Biochemist: How does a nanobody grip a largely helical surface where greasy and aromatic side chains mingle with charged ones? Our target is an HTH tetR-type domain-containing protein from Liquorilactobacillus satsumensis.

Target: MTLQKQTSRHGKQLEMAILTTVWEQINKVGYQELTIKEVAQLAHTNTNTVYRHWQNKAVLVLAACAQFGPKPKNTAFQYWKAAR

Starting nanobody: QVQLAESGGGLVQAGGSLRLSCAASGRTSSLYFMGWFRQAPGKERDFVAGIDLGDGTTYYADSVKGRFTITRDNYKNTLYLQMDSLKPEDTAVYYCKGLVVIDGGLSVEDVWGQGTLVTVSS

In silico complex, binder last:
């Protein structure tokens, strides 16, 4: 058992809040304007917490797209084909 | 857990055709995207073609558009790449890639096949 697992109940609520924030922001300002710092601020957390769950911006955006559906699906595909 | 297995690679003369297959197994309902990438000797791995498994939208690299066609078999969980009008420049190891939803829907992960070699001789 890890300390990470014992805090994951609140972490999953926070993870969902972060993904919701990403989804709202990318629909407002697009991928280029989206920053991890602003996402963290809006989700009431810090950038270290965001990076602990998603290693970079592309993974974070892809996770949000997978969670919330089609918009912006074509944009998510462009990130997937370019990212790792 | 998802595994991808490519097949159909081989030696073909320029102008010829070949069809690659990528069979997906395991929790295939967790696949969000699938696609083909290729790596020529001494080069980086490049995108070839892909498909959104939700709505069927297809995507192609400019270098293969009009010559390659990506399709899927809904019943076999298999992705196909029909390669027509093959050129020596198409010689590469072709990899199948999938984007998989993990962690109860909270994250994603890439899954790669082991690759299949396509050699196009002049």
């Amino acid at each position: 058992m890890t300390l990470q697992k014992q805090t994951s109940r609140h972490g999953k609520q926070l993870e969902m809040a972060i993904l919701t924030t990403v989804w709202e922001q990318i629909n407002k300002v697009g991928y280029q304007e989206l920053t991890i710092k602003e996402v963290a601020q809006l989700a009431h957390t810090n950038t270290n917490t965001v990076y602990r769950h998603w290693q970079n911006k592309a993974v974070l955006v892809l996770a949000a797209c997978a969670q919330f559906g089609p918009k912006p699906k074509n944009t998510a595909f462009q990130y997937w084909k370019a990212a790792r | 857990q998802v595994q991808l297995a490519e097949s159909g690679g081989g030696l073909v003369q320029a102008g010829g055709s070949l069809r690659l297959s990528c069979a997906a197994s395991g929790r295939t309902s967790s696949l969000y995207f699938m696609g083909w990438f290729r790596q020529a000797p001494g080069k980086e791995r490049d995108f070839v073609a892909g498909i959104d498994l939700g709505d069927g939208t297809t995507y192609y690299a400019d270098s293969v558009k009009g010559r390659f066609t990506i399709t899927r078999d809904n019943y076999k969980n298999t992705l196909y790449l029909q390669m027509d009008s093959l050129k020596p420049e198409d010689t590469a190891v072709y990899y199948c890639k999938g984007l998989v939803v993990i962690d109860g829907g909270l994250s994603v992960e890439d899954v790669w096949g082991q690759g299949t070699l396509v050699t196009v001789s002049s």

Structural biologist: All structures and binding outcomes here are computed, not measured. Numbering is sequential along each chain, rather than by antibody convention.

Biochemist: Binder Tyr59 (CDR2) hydrogen-bonds to target Asn74 and touches Phe77; binder Leu99 (CDR3) contacts Leu62 and Trp80. Any binding penalty from p.Tyr59Trp/p.Leu99Phe?

Structural biologist: Yes, a predicted penalty, with no reliable pose. Either larger ring may crowd the interface.

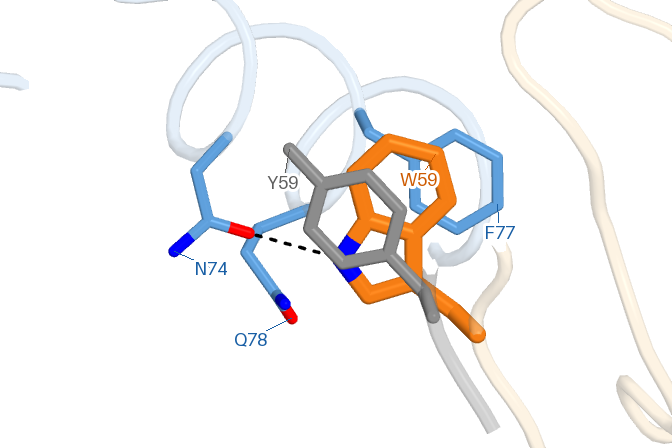
Swap p.Tyr59Trp near target Asn74 and Phe77, with the old side chain gray, the new orange and target residues blue. Only one of the repeated predictions is pictured each time, with dashes for its possible hydrogen bonds; the text follows the consensus of the predictions, so the two can differ.

Biochemist: In CDR2, Ile51 grazes target Phe77, and Asp52 grazes Lys73. Would p.Ile51Asp/p.Asp52Tyr be a step backward?

Structural biologist: Yes, predicted binding worsens and placement is uncertain. Charging a usually buried position like 51 could unsettle the loop, though neither swap is isolated.

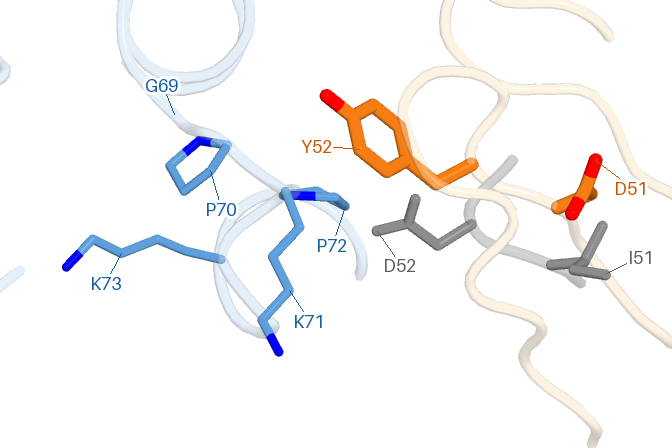
Swaps p.Ile51Asp/p.Asp52Tyr near target Lys71 and Lys73.

Biochemist: In CDR1, Tyr32 lacks steady contacts, while Phe33 meets target Ala76, Phe77 and Trp80. Does p.Tyr32Arg/p.Phe33Lys give the target a stronger partner?

Structural biologist: No, a weaker one in the model, without a dependable pose. Positive charges probably suit that hydrophobic patch poorly.

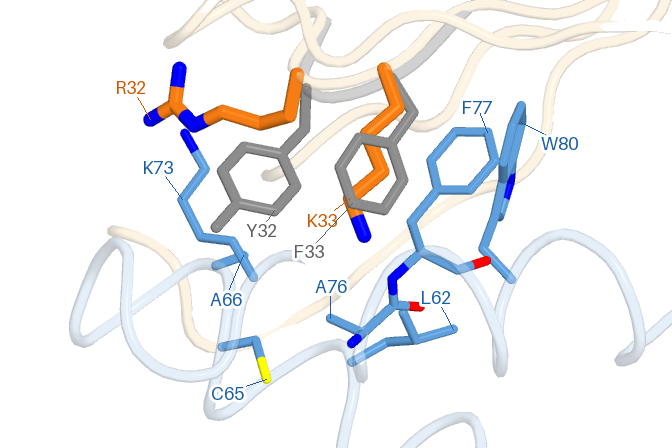
Swaps p.Tyr32Arg/p.Phe33Lys overlaid on the earlier pose, near target Phe77 and Trp80.

Biochemist: My colleague thinks p.Phe33Trp, against that same patch, binds more poorly. True?

Structural biologist: The prediction agrees, and yields no convincing complex. The indole may be too bulky.

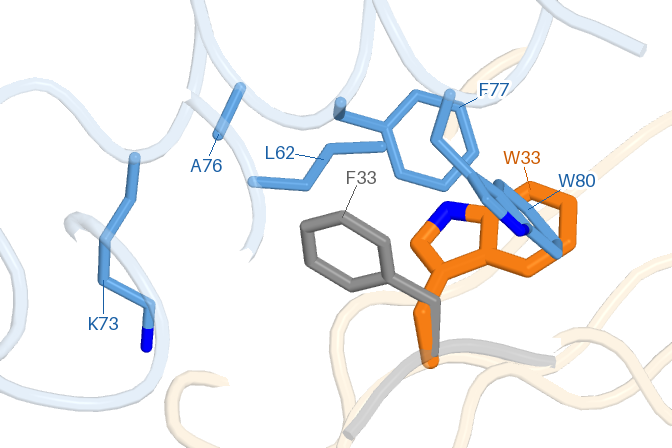
Swap p.Phe33Trp overlaid on the earlier pose, near target Ala76, Phe77 and Trp80.

Biochemist: Binder Tyr59 bonds to target Asn74, and Val108 (CDR3) touches Ala63. What's the verdict on p.Tyr59Phe/p.Val108Phe?

Structural biologist: Unfavorable: weaker predicted binding, with the pose unresolved. The lost hydroxyl or the added bulk could be responsible.

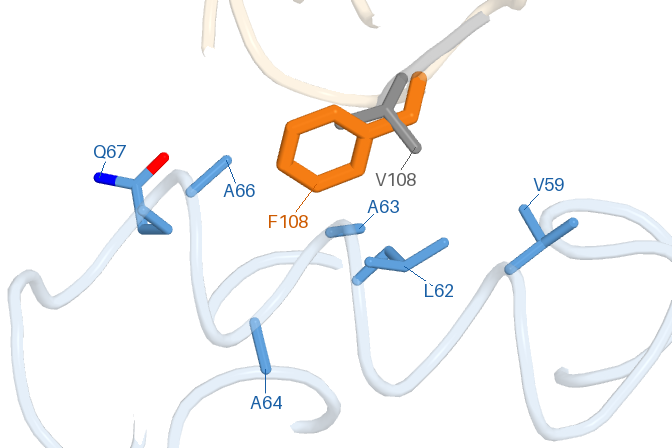
Swap p.Val108Phe overlaid on the earlier pose, near target Val59 and Ala63.

Biochemist: Gly35 (CDR1) brushes target Trp80; Gly105 (CDR3) has no steady partner. Is p.Gly35Leu/p.Gly105Pro a downgrade?

Structural biologist: Yes, a computed downgrade, with no trustworthy placement. Either glycine may provide necessary room or backbone freedom.

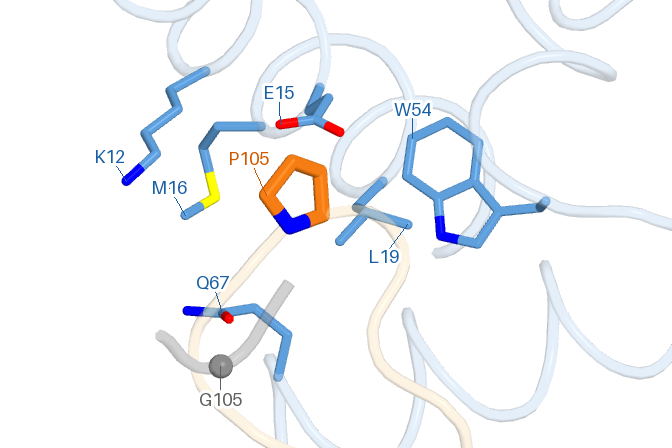
Swap p.Gly105Pro overlaid on the earlier pose, near target Met16 and Trp54.

Biochemist: Asp110 (CDR3) hydrogen-bonds to target Trp80. Any penalty from p.Asp110Leu?

Structural biologist: None; it's a large predicted bonus, and this becomes the working design. Leu110 rests on target Ala83. Binder Phe37 gains Trp80, Val101 gains Ala66, and Asp103 forms a salt bridge with Lys12. Leucine probably avoids the cost of stripping water from a carboxylate in greasy surroundings.

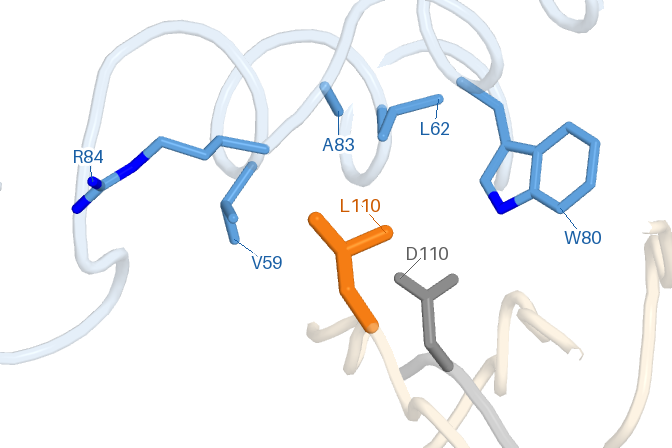
Swap p.Asp110Leu near target Trp80 and Ala83.

Biochemist: Binder Val108 now contacts target Val59, Leu62 and Ala63. Would p.Val108Ile set us back?

Structural biologist: Yes, modelled binding worsens. Ile108 keeps Leu62 and Ala63, and binder Leu110 gains Val59 and Arg84, but CDR3 loses backbone hydrogen bonds to Gln67 and Trp54. In this pose, the extra carbon may displace the loop.

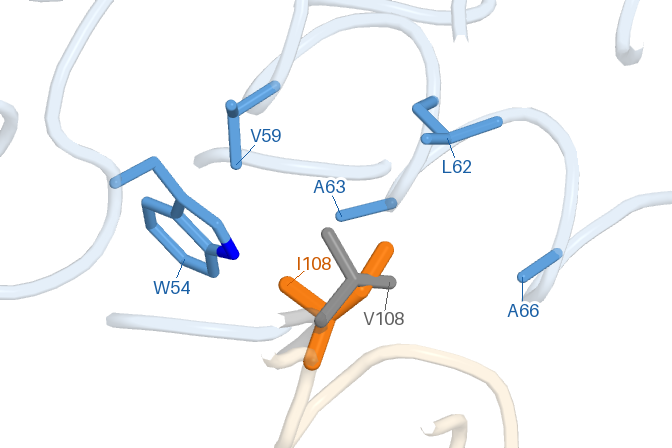
Swap p.Val108Ile near target Val59, Leu62 and Ala63.

Biochemist: Gly54 (CDR2) makes no lasting contact. Does p.Gly54Ser make a stronger partner?

Structural biologist: No, a roughly equivalent one by prediction, so glycine stays. Serine finds no partner either, and binder Gly104 loses its bond to target Gln67.

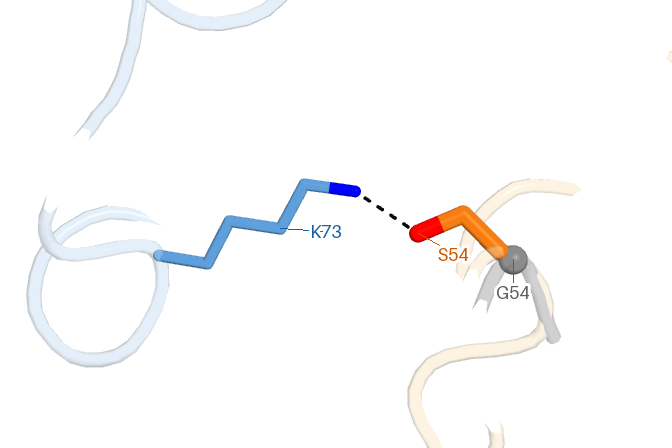
Swap p.Gly54Ser near target Lys73.

Biochemist: Lys97 (CDR3) lies against target Trp80 and hydrogen-bonds to the backbone of Trp80 and Ala83. Is my colleague justified in expecting poorer binding from p.Lys97His?

Structural biologist: No, predicted binding strengthens, and we keep histidine. It contacts and hydrogen-bonds to target Tyr79. The pose shifts: binder Phe33 trades Phe77 for Leu62 and Tyr79, framework Phe37 trades Lys81 for Ala83, and Phe47 leaves Phe77. A compact polar ring plausibly complements the tyrosine.

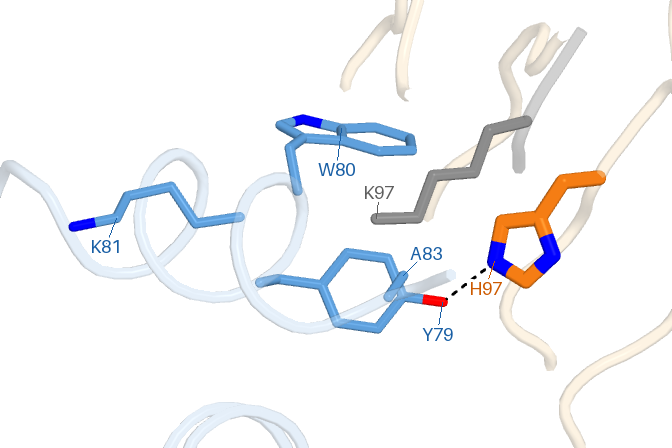
Swap p.Lys97His near target Tyr79 and Trp80.

Biochemist: Binder Gly105 now makes a backbone hydrogen bond to target Trp54. Your verdict on p.Gly105Phe?

Structural biologist: Unfavorable: far weaker predicted binding and no settled pose. The turn may lack room for a side chain.

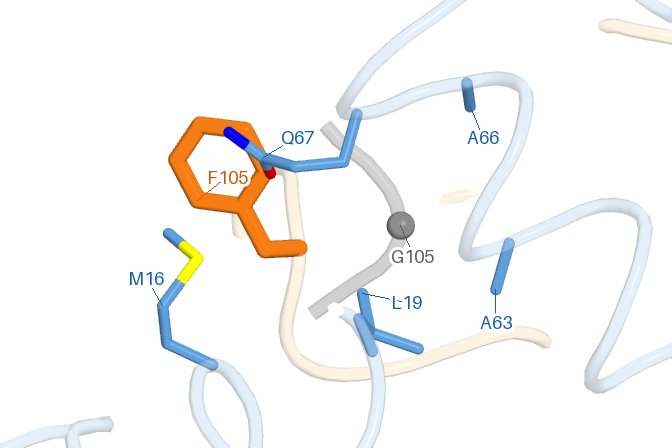
Swap p.Gly105Phe overlaid on the earlier pose, near target Leu19 and Gln67.

Biochemist: Binder Gly54 remains unpartnered, while Val108 touches target Trp54 and Val59. Should p.Gly54Ser/p.Val108Ile count as a downgrade?

Structural biologist: No, a predicted upgrade, and both carry forward. Ser54 hydrogen-bonds to target Lys71, and Ile108 adds Ala63. Binder Tyr59 gains Phe77, and Leu110 gains Gln55. Neither swap helps alone in the earlier pose, so the shift may give them new opportunities; their individual shares are unknown.

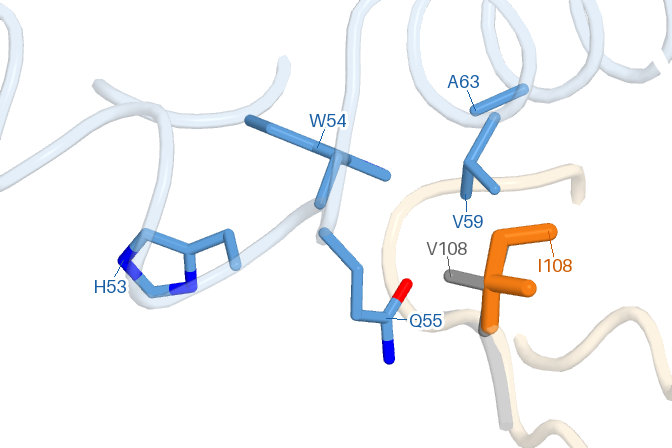
Swap p.Val108Ile near target Trp54, Val59 and Ala63.

Biochemist: Binder Asp52 forms a salt bridge with target Lys71. Any penalty from p.Asp52Ala?

Structural biologist: Yes, a heavy predicted penalty, leaving no credible pose. Alanine cannot pair with lysine, suggesting that this bridge anchors CDR2.

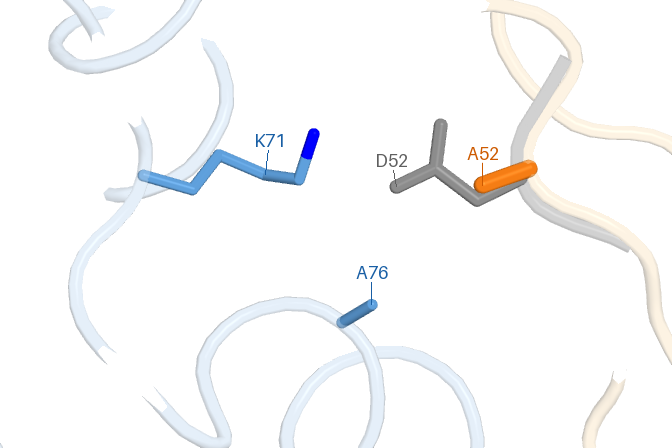
Swap p.Asp52Ala overlaid on the earlier pose, near target Lys71.

Biochemist: Binder Gly105 still bonds to target Trp54 through its backbone. Would p.Gly105Leu be a step backward?

Structural biologist: Yes, computed binding worsens sharply, and placement becomes unreliable. Like phenylalanine, leucine may crowd the turn or forbid a backbone shape that glycine allows.

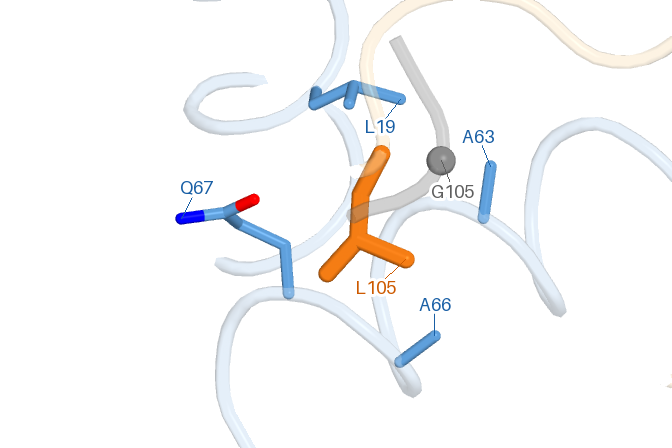
Swap p.Gly105Leu near target Leu19 and Gln67.

Biochemist: Binder Phe33 contacts target Leu62, Ala76, Tyr79 and Trp80; neighboring Met34 skims Trp80. Does p.Phe33Thr/p.Met34Trp offer a stronger partner?

Structural biologist: No, a comparable one in the model, so neither stays. Thr33 retains Tyr79 and Trp80, while Trp34 remains peripheral. Binder Tyr32 picks up Leu62 and Asp52 picks up Ala76, perhaps compensating for the missing ring.

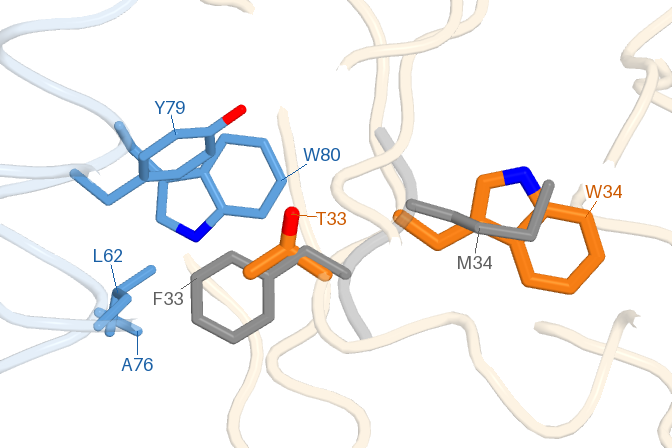
Swaps p.Phe33Thr/p.Met34Trp near target Tyr79 and Trp80.

Biochemist: Binder Tyr32 lightly touches target Leu62, Cys65, Ala66 and Lys71; Leu99 rests on Tyr79. My colleague expects p.Tyr32Arg/p.Leu99Tyr to bind more poorly. Do you?

Structural biologist: Yes, far more poorly by prediction, with no clear pose. Arginine might repel Lys71, or the new ring might crowd Tyr79.

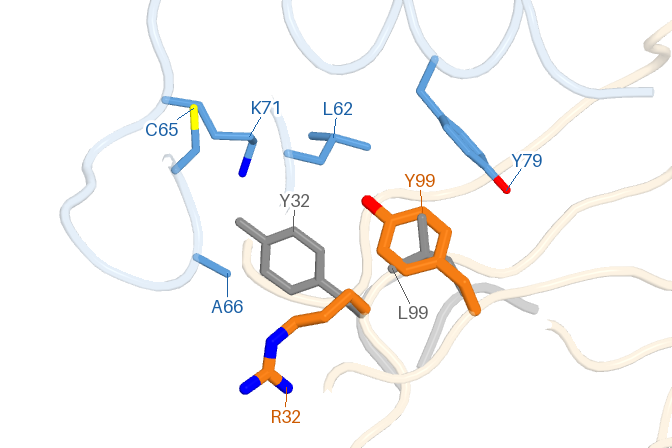
Swaps p.Tyr32Arg/p.Leu99Tyr overlaid on the earlier pose, near target Lys71 and Tyr79.

Biochemist: With binder Phe33 in its hydrophobic patch and Met34 skimming target Trp80, what's the verdict on p.Phe33Gly/p.Met34Trp?

Structural biologist: Unfavorable: much weaker modelled binding, without a firm placement. Trp34 is tolerated alongside threonine, which implicates glycine; it may leave a cavity or loosen CDR1.

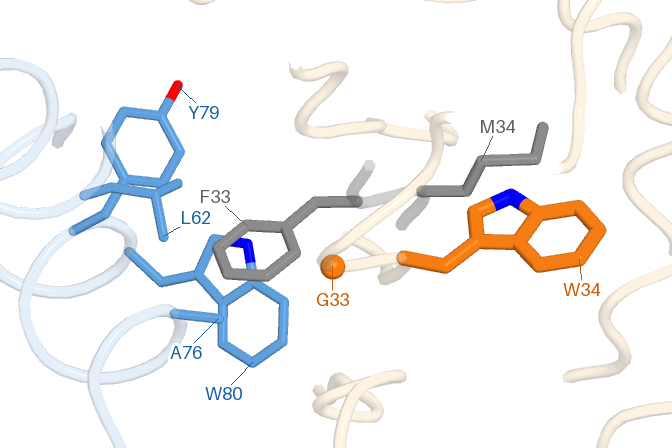
Swaps p.Phe33Gly/p.Met34Trp near target Leu62, Tyr79 and Trp80.

Biochemist: Binder Phe33 holds those same contacts, and Ser54 hydrogen-bonds to target Lys71. Is p.Phe33Met/p.Ser54Asp a downgrade?

Structural biologist: No, a predicted upgrade, and both are kept. Met33 preserves the ring's contacts and adds Lys71, Asp54 forms a salt bridge with that lysine, and binder Tyr32 settles against Leu62. Flexible packing and charge pairing could both contribute.

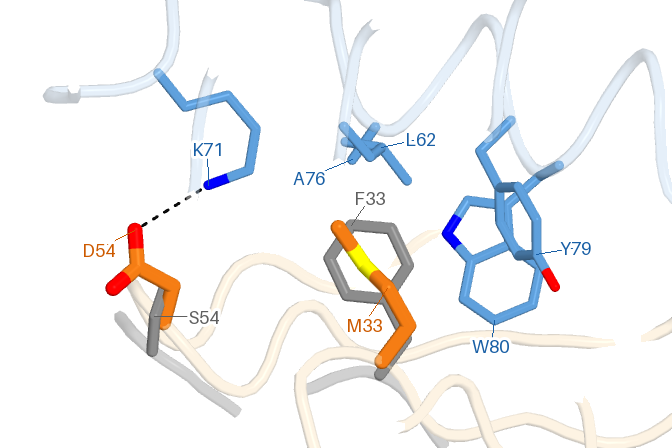
Swaps p.Phe33Met/p.Ser54Asp near target Lys71, Tyr79 and Trp80.

Biochemist: Which candidate is best overall?

Structural biologist: That last one, p.Phe33Met/p.Gly54Asp/p.Lys97His/p.Val108Ile/p.Asp110Leu relative to the start. Its predicted binding is far better, and its modelled interface is confident.

Final nanobody: QVQLAESGGGLVQAGGSLRLSCAASGRTSSLYMMGWFRQAPGKERDFVAGIDLDDGTTYYADSVKGRFTITRDNYKNTLYLQMDSLKPEDTAVYYCHGLVVIDGGLSIELVWGQGTLVTVSS

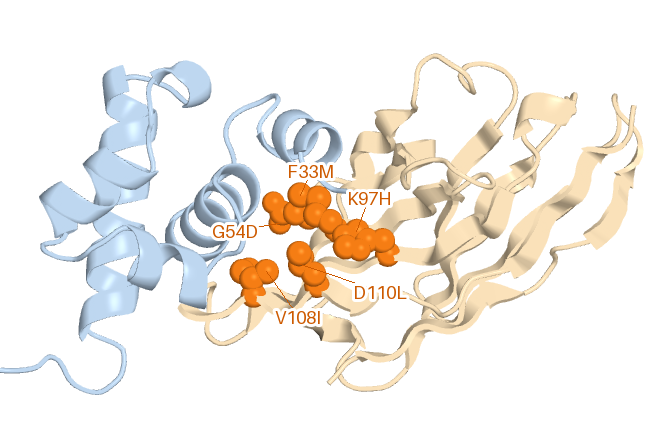
The final complex, target pale blue and binder pale orange, with side chains that differ from the start as orange spheres.

Biochemist: So what does this target want from a binder?

Structural biologist: The predictions favor hydrophobic coverage with well-placed polar anchors. Binder Met33 spreads across target Leu62, Ala76, Tyr79 and Trp80, while Phe37, Phe47 and Tyr59 surround Trp80 with rings. Binder His97 and Leu99 meet Tyr79, and acids at 52 and 54 pair with Lys71. CDR3 does best with leucine replacing the acid at 110, glycine at 105 and, in the shifted pose, isoleucine at 108 against target Trp54, Val59 and Ala63.

They disfavor removing the binder's Asp52 carboxylate, adding bulk at 105, and tryptophan or glycine at 33. Arginine at 32 and aromatics at 99 are also suspect, though those appear only in paired swaps.